Substitutions in a nanobody against an archaeal flavodoxin-like protein

The target is a flavodoxin-like domain-containing protein from Archaea, or possibly one domain of it.

Target sequence: MKVLIVYYTKYGNTEKVANLIAEGITSVDEHEVTVKNVKKIQLKKEDSYDLLLIGSPNHFGRHVGSIKKFINKLPKSQLRVNAYAVFDTYITADFEKAVKKMEEQISEVLPELTKANPGLSIKVEGTGTSKGPIVKEDLPKCQKFGIKLVQG

Starting nanobody, numbered sequentially along the chain: EVQLVESGGGLVQPGGSLRLSCAASGFSFRFRIMSWVRQAPGKGLEWIGRILGGGDTYYNPSLKSLVTISRDNSKNTLYLQMNSLRAEDTATYYCATMEFPLGTGKDKYYWGQGTTVTVSS

Here is the predicted structure of the unmutated complex.
């Protein structure tokens, strides 16, 4: 399976989640994983992936603007993808809020793109900001999510 | 190499039922959109329907009551169940797949060789 993970990160926690998911994927059989910061990806280059993962920190109950812009550009790109899943990082009471907003946006702009799995929502320590670290109980969920995405 | 192999065609009487299979290999089947298409003798291609990786189905409205598309991801197999068959359902039936372009990219279609269904008394 060929997987692309695109994320934004402010304090490194969403990047760590992306890398732990990739570690889970590559722990099972021969899979290829490309991990890219959203600010470094070039959508004009055509590529094909079985699975696209999109990750964002939660910002005011939603995903960040750079990820919103990335999702809006997908219907105008030459990227080929069979399925998607999303993940977020959150503090306090914002469980799954950015996940839900990303899924809503993707279903609006790409209504026939299959959701491979329910989104992953990872709690980060902090007050007012998501500086981290990732809550210890949530760390194993990252690798398990990657494993589930390729095993079913 | 992408391969799609249809089977289960043959002669069936009007009003009968038939289940076609499509065995897929050479790609990750689990998430791939799969389609059924048919071509009656001397006619153009007619889209029957498609099934998404998650199992959601979309049908040609004129055929919706007659057909059911399903998949078994553990067997890499696509199915077409046809009921209440009529003489006009005589055709070669193809399974197909596409690498799904999110936007303006080129379509990449892959087709099977087809299986023939004849509906006759």
């Amino acid at each position: 399976m060929k997987v692309l993970i695109v994320y934004y990160t402010k304090y490194g926690n969403t990047e760590k989640v992306a890398n732990l998911i990739a570690e889970g994927i590559t722990s099972v059989d021969e899979h290829e994983v490309t991990v890219k910061n959203v600010k470094k990806i070039q959508l004009k280059k055509e590529d094909s992936y079985d699975l696209l993962l999109i990750g964002s920190p939660n910002h005011f109950g939603r995903h960040v603007g750079s990820i919103k812009k990335f999702i809006n550009k997908l219907p105008k790109s030459q990227l080929r993808v069979n399925a998607y899943a999303v993940f977020d990082t959150y503090i306090t009471a914002d469980f799954e809020k950015a996940v839900k907003k990303m899924e809503e946006q993707i279903s609006e702009v790409l209504p026939e793109l299959t959701k491979a799995n329910p989104g992953l929502s990872i709690k980060v320590e902090g007050t007012g900001t998501s500086k981290g670290p990732i809550v210890k109980e949530d760390l194993p969920k990252c690798q398990k999510f990657g494993i589930k995405l390729v095993q079913g | 190499e992408v391969q799609l192999v249809e089977s289960g065609g043959g002669l069936v009487q009007p009003g009968g039922s038939l289940r076609l299979s499509c065995a897929a290999s050479g790609f990750s089947f689990r998430f791939r959109i799969m389609s059924w298409v048919r071509q009656a003798p001397g006619k153009g291609l007619e889209w029957i329907g498609r099934i998404l990786g998650g199992g959601d189905t979309y049908y040609n409205p004129s055929l919706k009551s007659l057909v059911t598309i399903s998949r078994d991801n553990s067997k890499n197999t696509l199915y077409l169940q046809m009921n209440s068959l009529r003489a006009e359902d005589t055709a070669t039936y193809y399974c197909a797949t596409m690498e799904f372009p999110l936007g303006t990219g080129k379509d990449k279609y892959y087709w099977g060789q087809g299986t023939t269904v004849t509906v006759s008394s």

Every structure and binding effect described here is a computed prediction rather than a measurement.

Would the binder be expected to bind better or worse after L102W? Better. In CDR3, the leucine lies against the target's hydrophobic L74, L79, V81, L110 and L113. Tryptophan keeps V81, L110 and L113 and trades the others for P75 and R80, while binder F100 settles against target S48, R80 and V81. Several CDR3 hydrogen bonds disappear, so the broader aromatic packing seems to outweigh them. This variant becomes the incumbent, the best design so far and the basis for the next trial.

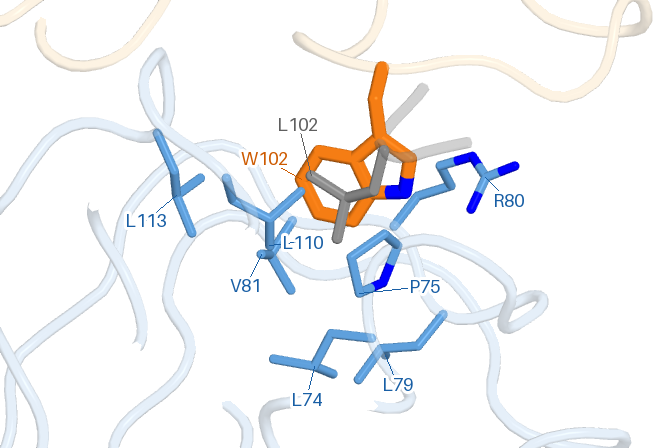
L102W, with the old binder laid onto the new pose, shows the old side chain in gray, the new one in orange and target residues, including V81, L110 and L113, in blue. Only one of the repeated predictions is pictured each time, with dashes for its possible hydrogen bonds; the text goes by what most predictions agree on, which may be fewer bonds.

Would R32H count as an affinity-maturing substitution? Yes, it is predicted to mature affinity. The CDR1 arginine only grazes N82, in a target loop, whereas histidine rests against it and forms a hydrogen bond. A compact polar ring probably meets this amide more easily than a long, flexible chain does. Binder R30 also gains contact with target G152, and H32 is carried forward.

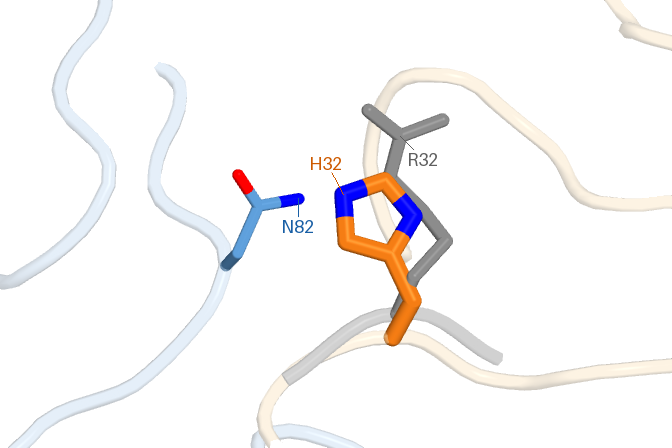
R32H is shown beside target N82.

Does the W102L variant retain less affinity than the incumbent? Yes, it is predicted to retain less. Leucine still reaches target V81 and L110 but gives up the contacts tryptophan makes with R80 and L113. The reversal supports the idea that this largely hydrophobic patch favors the bigger side chain, and W102 stays.

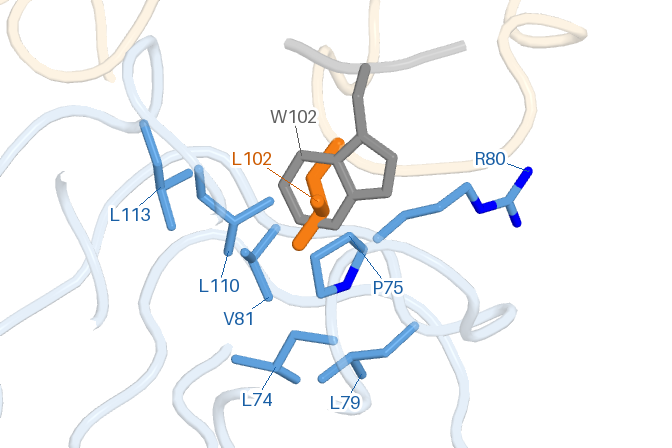
W102L is shown among target residues including R80, V81, L110 and L113.

Does D107P raise predicted binding? No, it lowers it. The CDR3 aspartate forms a salt bridge with target R80, while proline finds no lasting contact. Binder K106 gains a backbone hydrogen bond to R80, but binder P101 loses touch with target N82. The missing charge pair is a likely cause, and proline may also constrain the loop. The incumbent keeps D107.

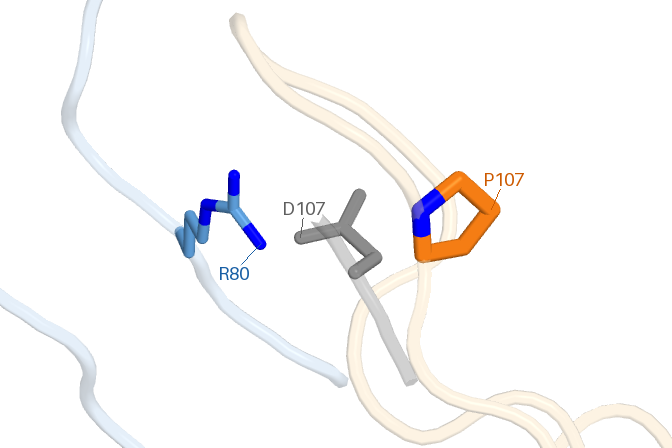
D107P is shown beside target R80.

Would the binder fare better or worse after F31Y? Far worse, by prediction. This CDR1 phenylalanine nestles among target M1, D50, L51, N82, A83 and A116, and its backbone hydrogen-bonds to T114. Tyrosine gains a hydrogen bond to the target's L149 backbone but loses D50, L51 and T114, and neighboring binder R30 shifts its contacts. The pocket apparently cannot take an extra hydroxyl without disturbing the fit, so F31 remains.

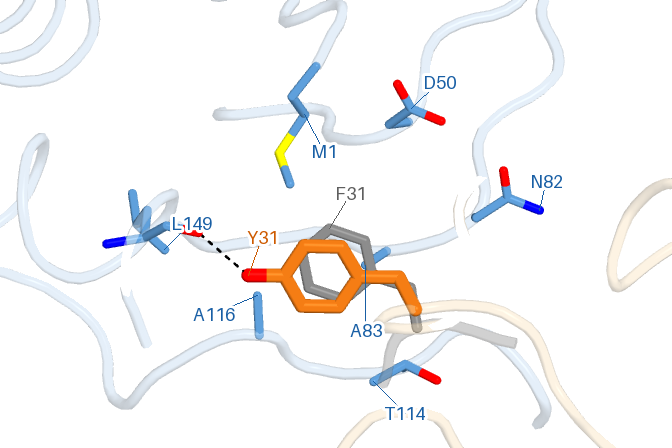
F31Y is shown with target M1, D50, N82, A83, T114, A116 and L149.

Would R50Y mature affinity? No, it erodes the computed affinity. The CDR2 arginine makes a salt bridge with target E112. Tyrosine lies against that glutamate and hydrogen-bonds to it, while binder P101 loses its contact with target N82. A neutral donor seems a poorer partner for this acid than a positive charge, and R50 is kept.

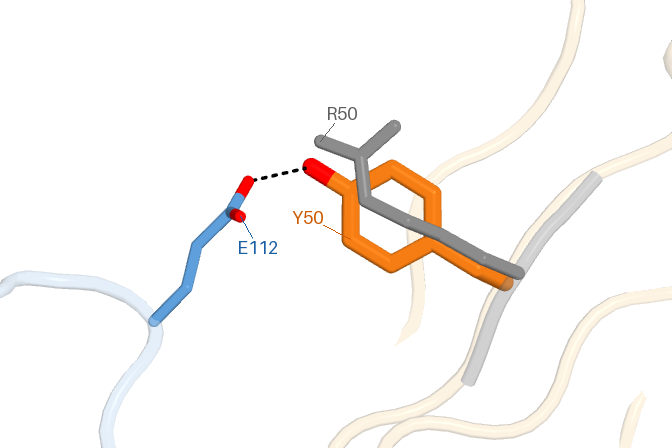
R50Y is shown beside target E112.

Does the F31I variant hold less affinity than the incumbent? Yes, it is predicted to hold far less. The variant cannot be placed reliably on the target, so there are no new contacts to compare with those of the phenylalanine. Taken with the tyrosine trial, the result suggests that the pocket around target A83 and A116 needs a flat, nonpolar ring, and that hydrophobicity alone is not enough. F31 stays.

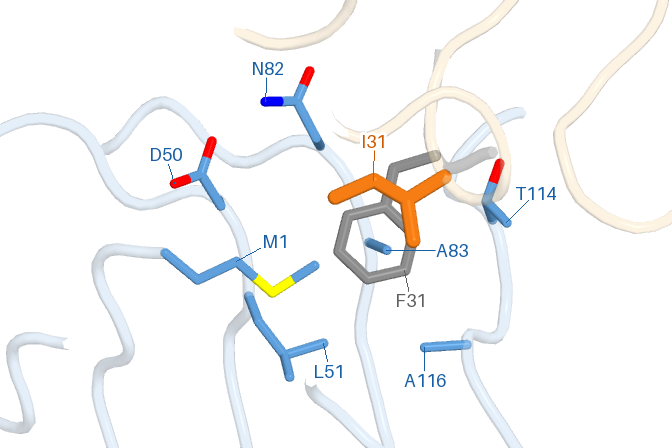
F31I is shown with target residues including M1, L51, A83 and A116.

Is D107T expected to raise binding? No, it should lower it. Threonine loses the salt bridge to target R80 and holds no steady contact of its own. New contacts from binder W102 to target L74, and from binder T104 to target K76 and Q78, do not make up the difference. With threonine and proline both falling short, the lost negative charge is the simplest shared explanation. D107 is retained.

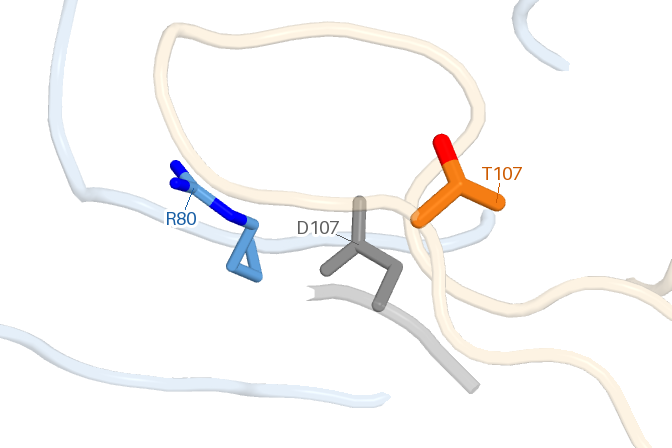
D107T is shown next to target R80.

Would modelled binding be better or worse after H32N? Worse. Histidine both leans on target N82 and hydrogen-bonds to it, but asparagine hardly reaches it. Arginine also makes little contact here, so the ring's shape and reach probably matter more than polarity alone. The incumbent keeps H32.

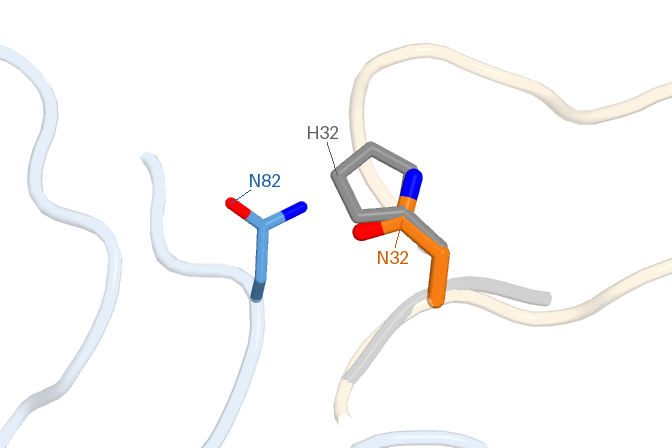
H32N is shown next to target N82.

Would S28I be considered affinity-maturing? Yes, predicted affinity rises. The small CDR1 serine only brushes target M1 and D50, whereas isoleucine sits against both. Its larger nonpolar surface plausibly suits the methionine and the carbon atoms of the aspartate, next to where binder F31 lodges. I28 joins H32 and W102 in the incumbent.

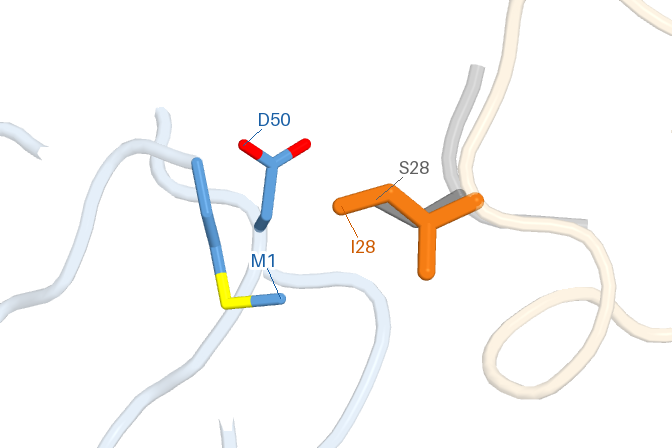
S28I is shown with target M1 and D50.

Does the F100R variant retain less affinity than this incumbent? Yes, its modelled affinity is lower. The CDR3 phenylalanine covers target S48, R80, V81 and N82. Arginine keeps only R80 of these and hydrogen-bonds to the target backbone at S77 and L79. Binder E99 gains a salt bridge with R80, while binder W102 loses contact with it. The new polar interactions seem not to repay the lost packing, so F100 stays.

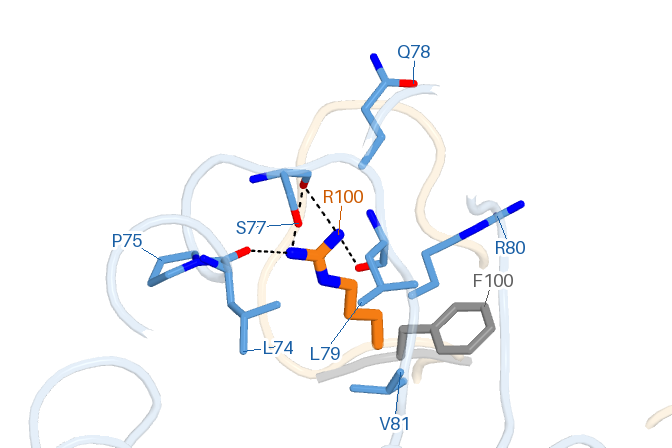
F100R is shown with target residues including S77, L79, R80 and V81.

Does E99Y raise binding? No, it is predicted to lower it. Either residue at this CDR3 position hydrogen-bonds to target N82 through its backbone. The variant even adds a contact from binder P101 to target L113 and a hydrogen bond from binder W102 to the target's L79 backbone. The contacts do not explain the decline, and E99 is kept.

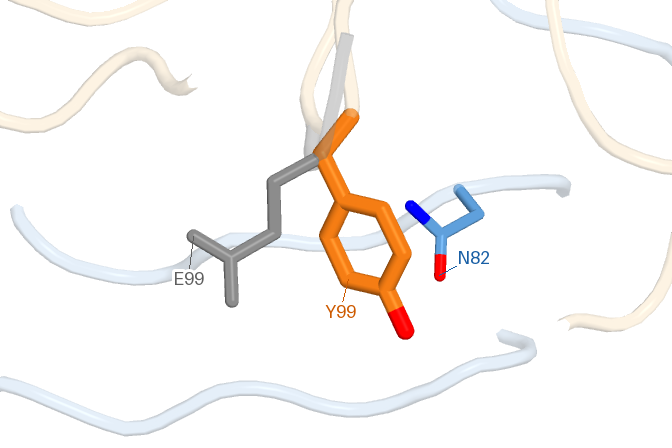
E99Y is shown beside target N82.

Would the binder bind better or worse after E99Q? Neither, it is expected to be similar. The backbone hydrogen bond to target N82 persists. Glutamine has nearly the shape of glutamate without its charge, so the charge appears dispensable, although the tyrosine trial shows that not every side chain will do. The incumbent is unchanged.

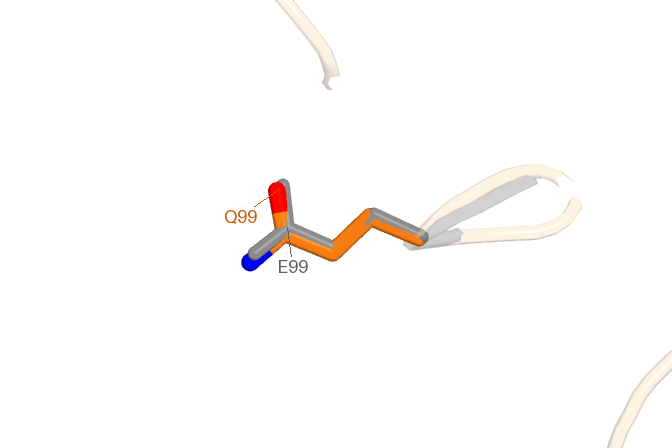
E99Q is shown with no target residue near enough to be drawn.

Would I33K be an affinity-maturing substitution? No, computed affinity stays about flat. The CDR1 isoleucine rests against target E112, and lysine keeps that contact while adding a salt bridge. Binder R50 already pairs with this glutamate, so another positive charge may earn little more than it costs to strip of water. I33 remains.

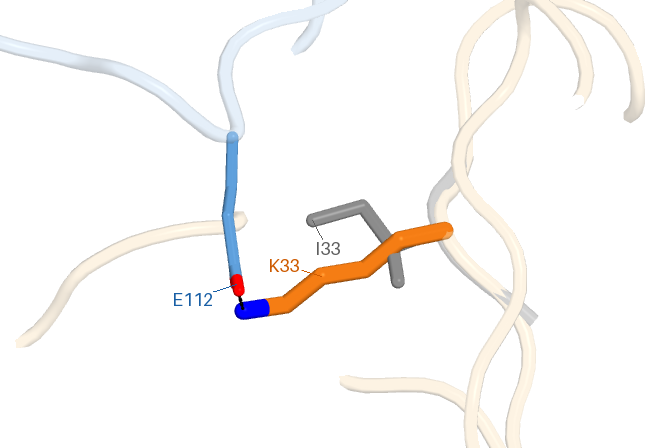
I33K is shown next to target E112.

Does the R30K variant keep less affinity than the incumbent? Yes, the prediction is that it keeps less. The CDR1 arginine hydrogen-bonds to the backbone of target L149 and V150, at the end of the last helix, and lies against G152. Lysine only skims target T114, L149 and G152. Both are positive, so the difference probably lies in arginine's branched group of hydrogen-bond donors. R30 is retained.

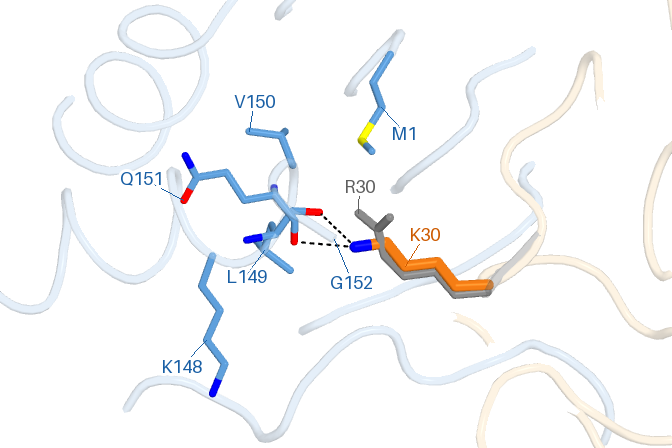
R30K is shown with target residues including L149, V150 and G152.

The best design in the series carries S28I/R32H/L102W. It is predicted to bind far better than the starting nanobody, and its interface is modelled with confidence.

Final sequence: EVQLVESGGGLVQPGGSLRLSCAASGFIFRFHIMSWVRQAPGKGLEWIGRILGGGDTYYNPSLKSLVTISRDNSKNTLYLQMNSLRAEDTATYYCATMEFPWGTGKDKYYWGQGTTVTVSS

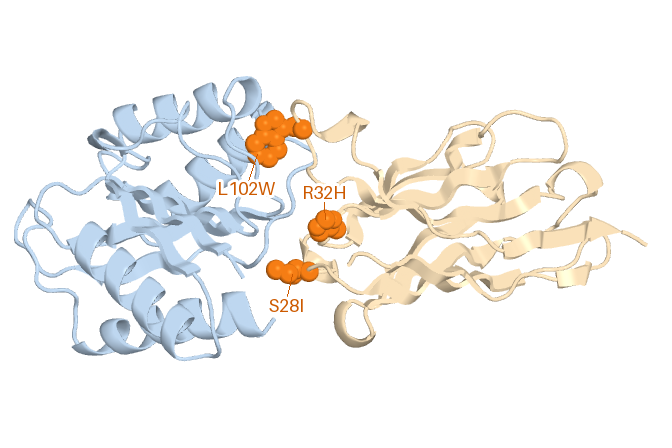
The whole final complex shows the target in pale blue and the binder in pale orange, with side chains that differ from the start as orange spheres.

Against this target, the predictions favor a binder built around well-fitted aromatic rings. Binder position 31 is the most sensitive of those tried and calls for phenylalanine in the pocket lined by target M1, L51, A83 and A116. In CDR3, W102 covers target V81, L110 and L113, and F100 spans target S48 and R80 through N82. In CDR1, isoleucine at 28 adds packing against target M1 and D50, and histidine at 32 fits against target N82.

Around that core, the predictions favor binder R50 opposite target E112, binder R30 at the backbone of the target's last helix, and aspartate at 107, which pairs with target R80 in earlier models though not clearly in the final one. Glutamine at 99 and lysine at 33 are tolerated without gain. The substitutions to avoid are tyrosine or isoleucine at 31 above all, followed by leucine at 102, arginine at 100, arginine or asparagine at 32, lysine at 30, tyrosine at 99, and those that remove the charge at 50 or 107.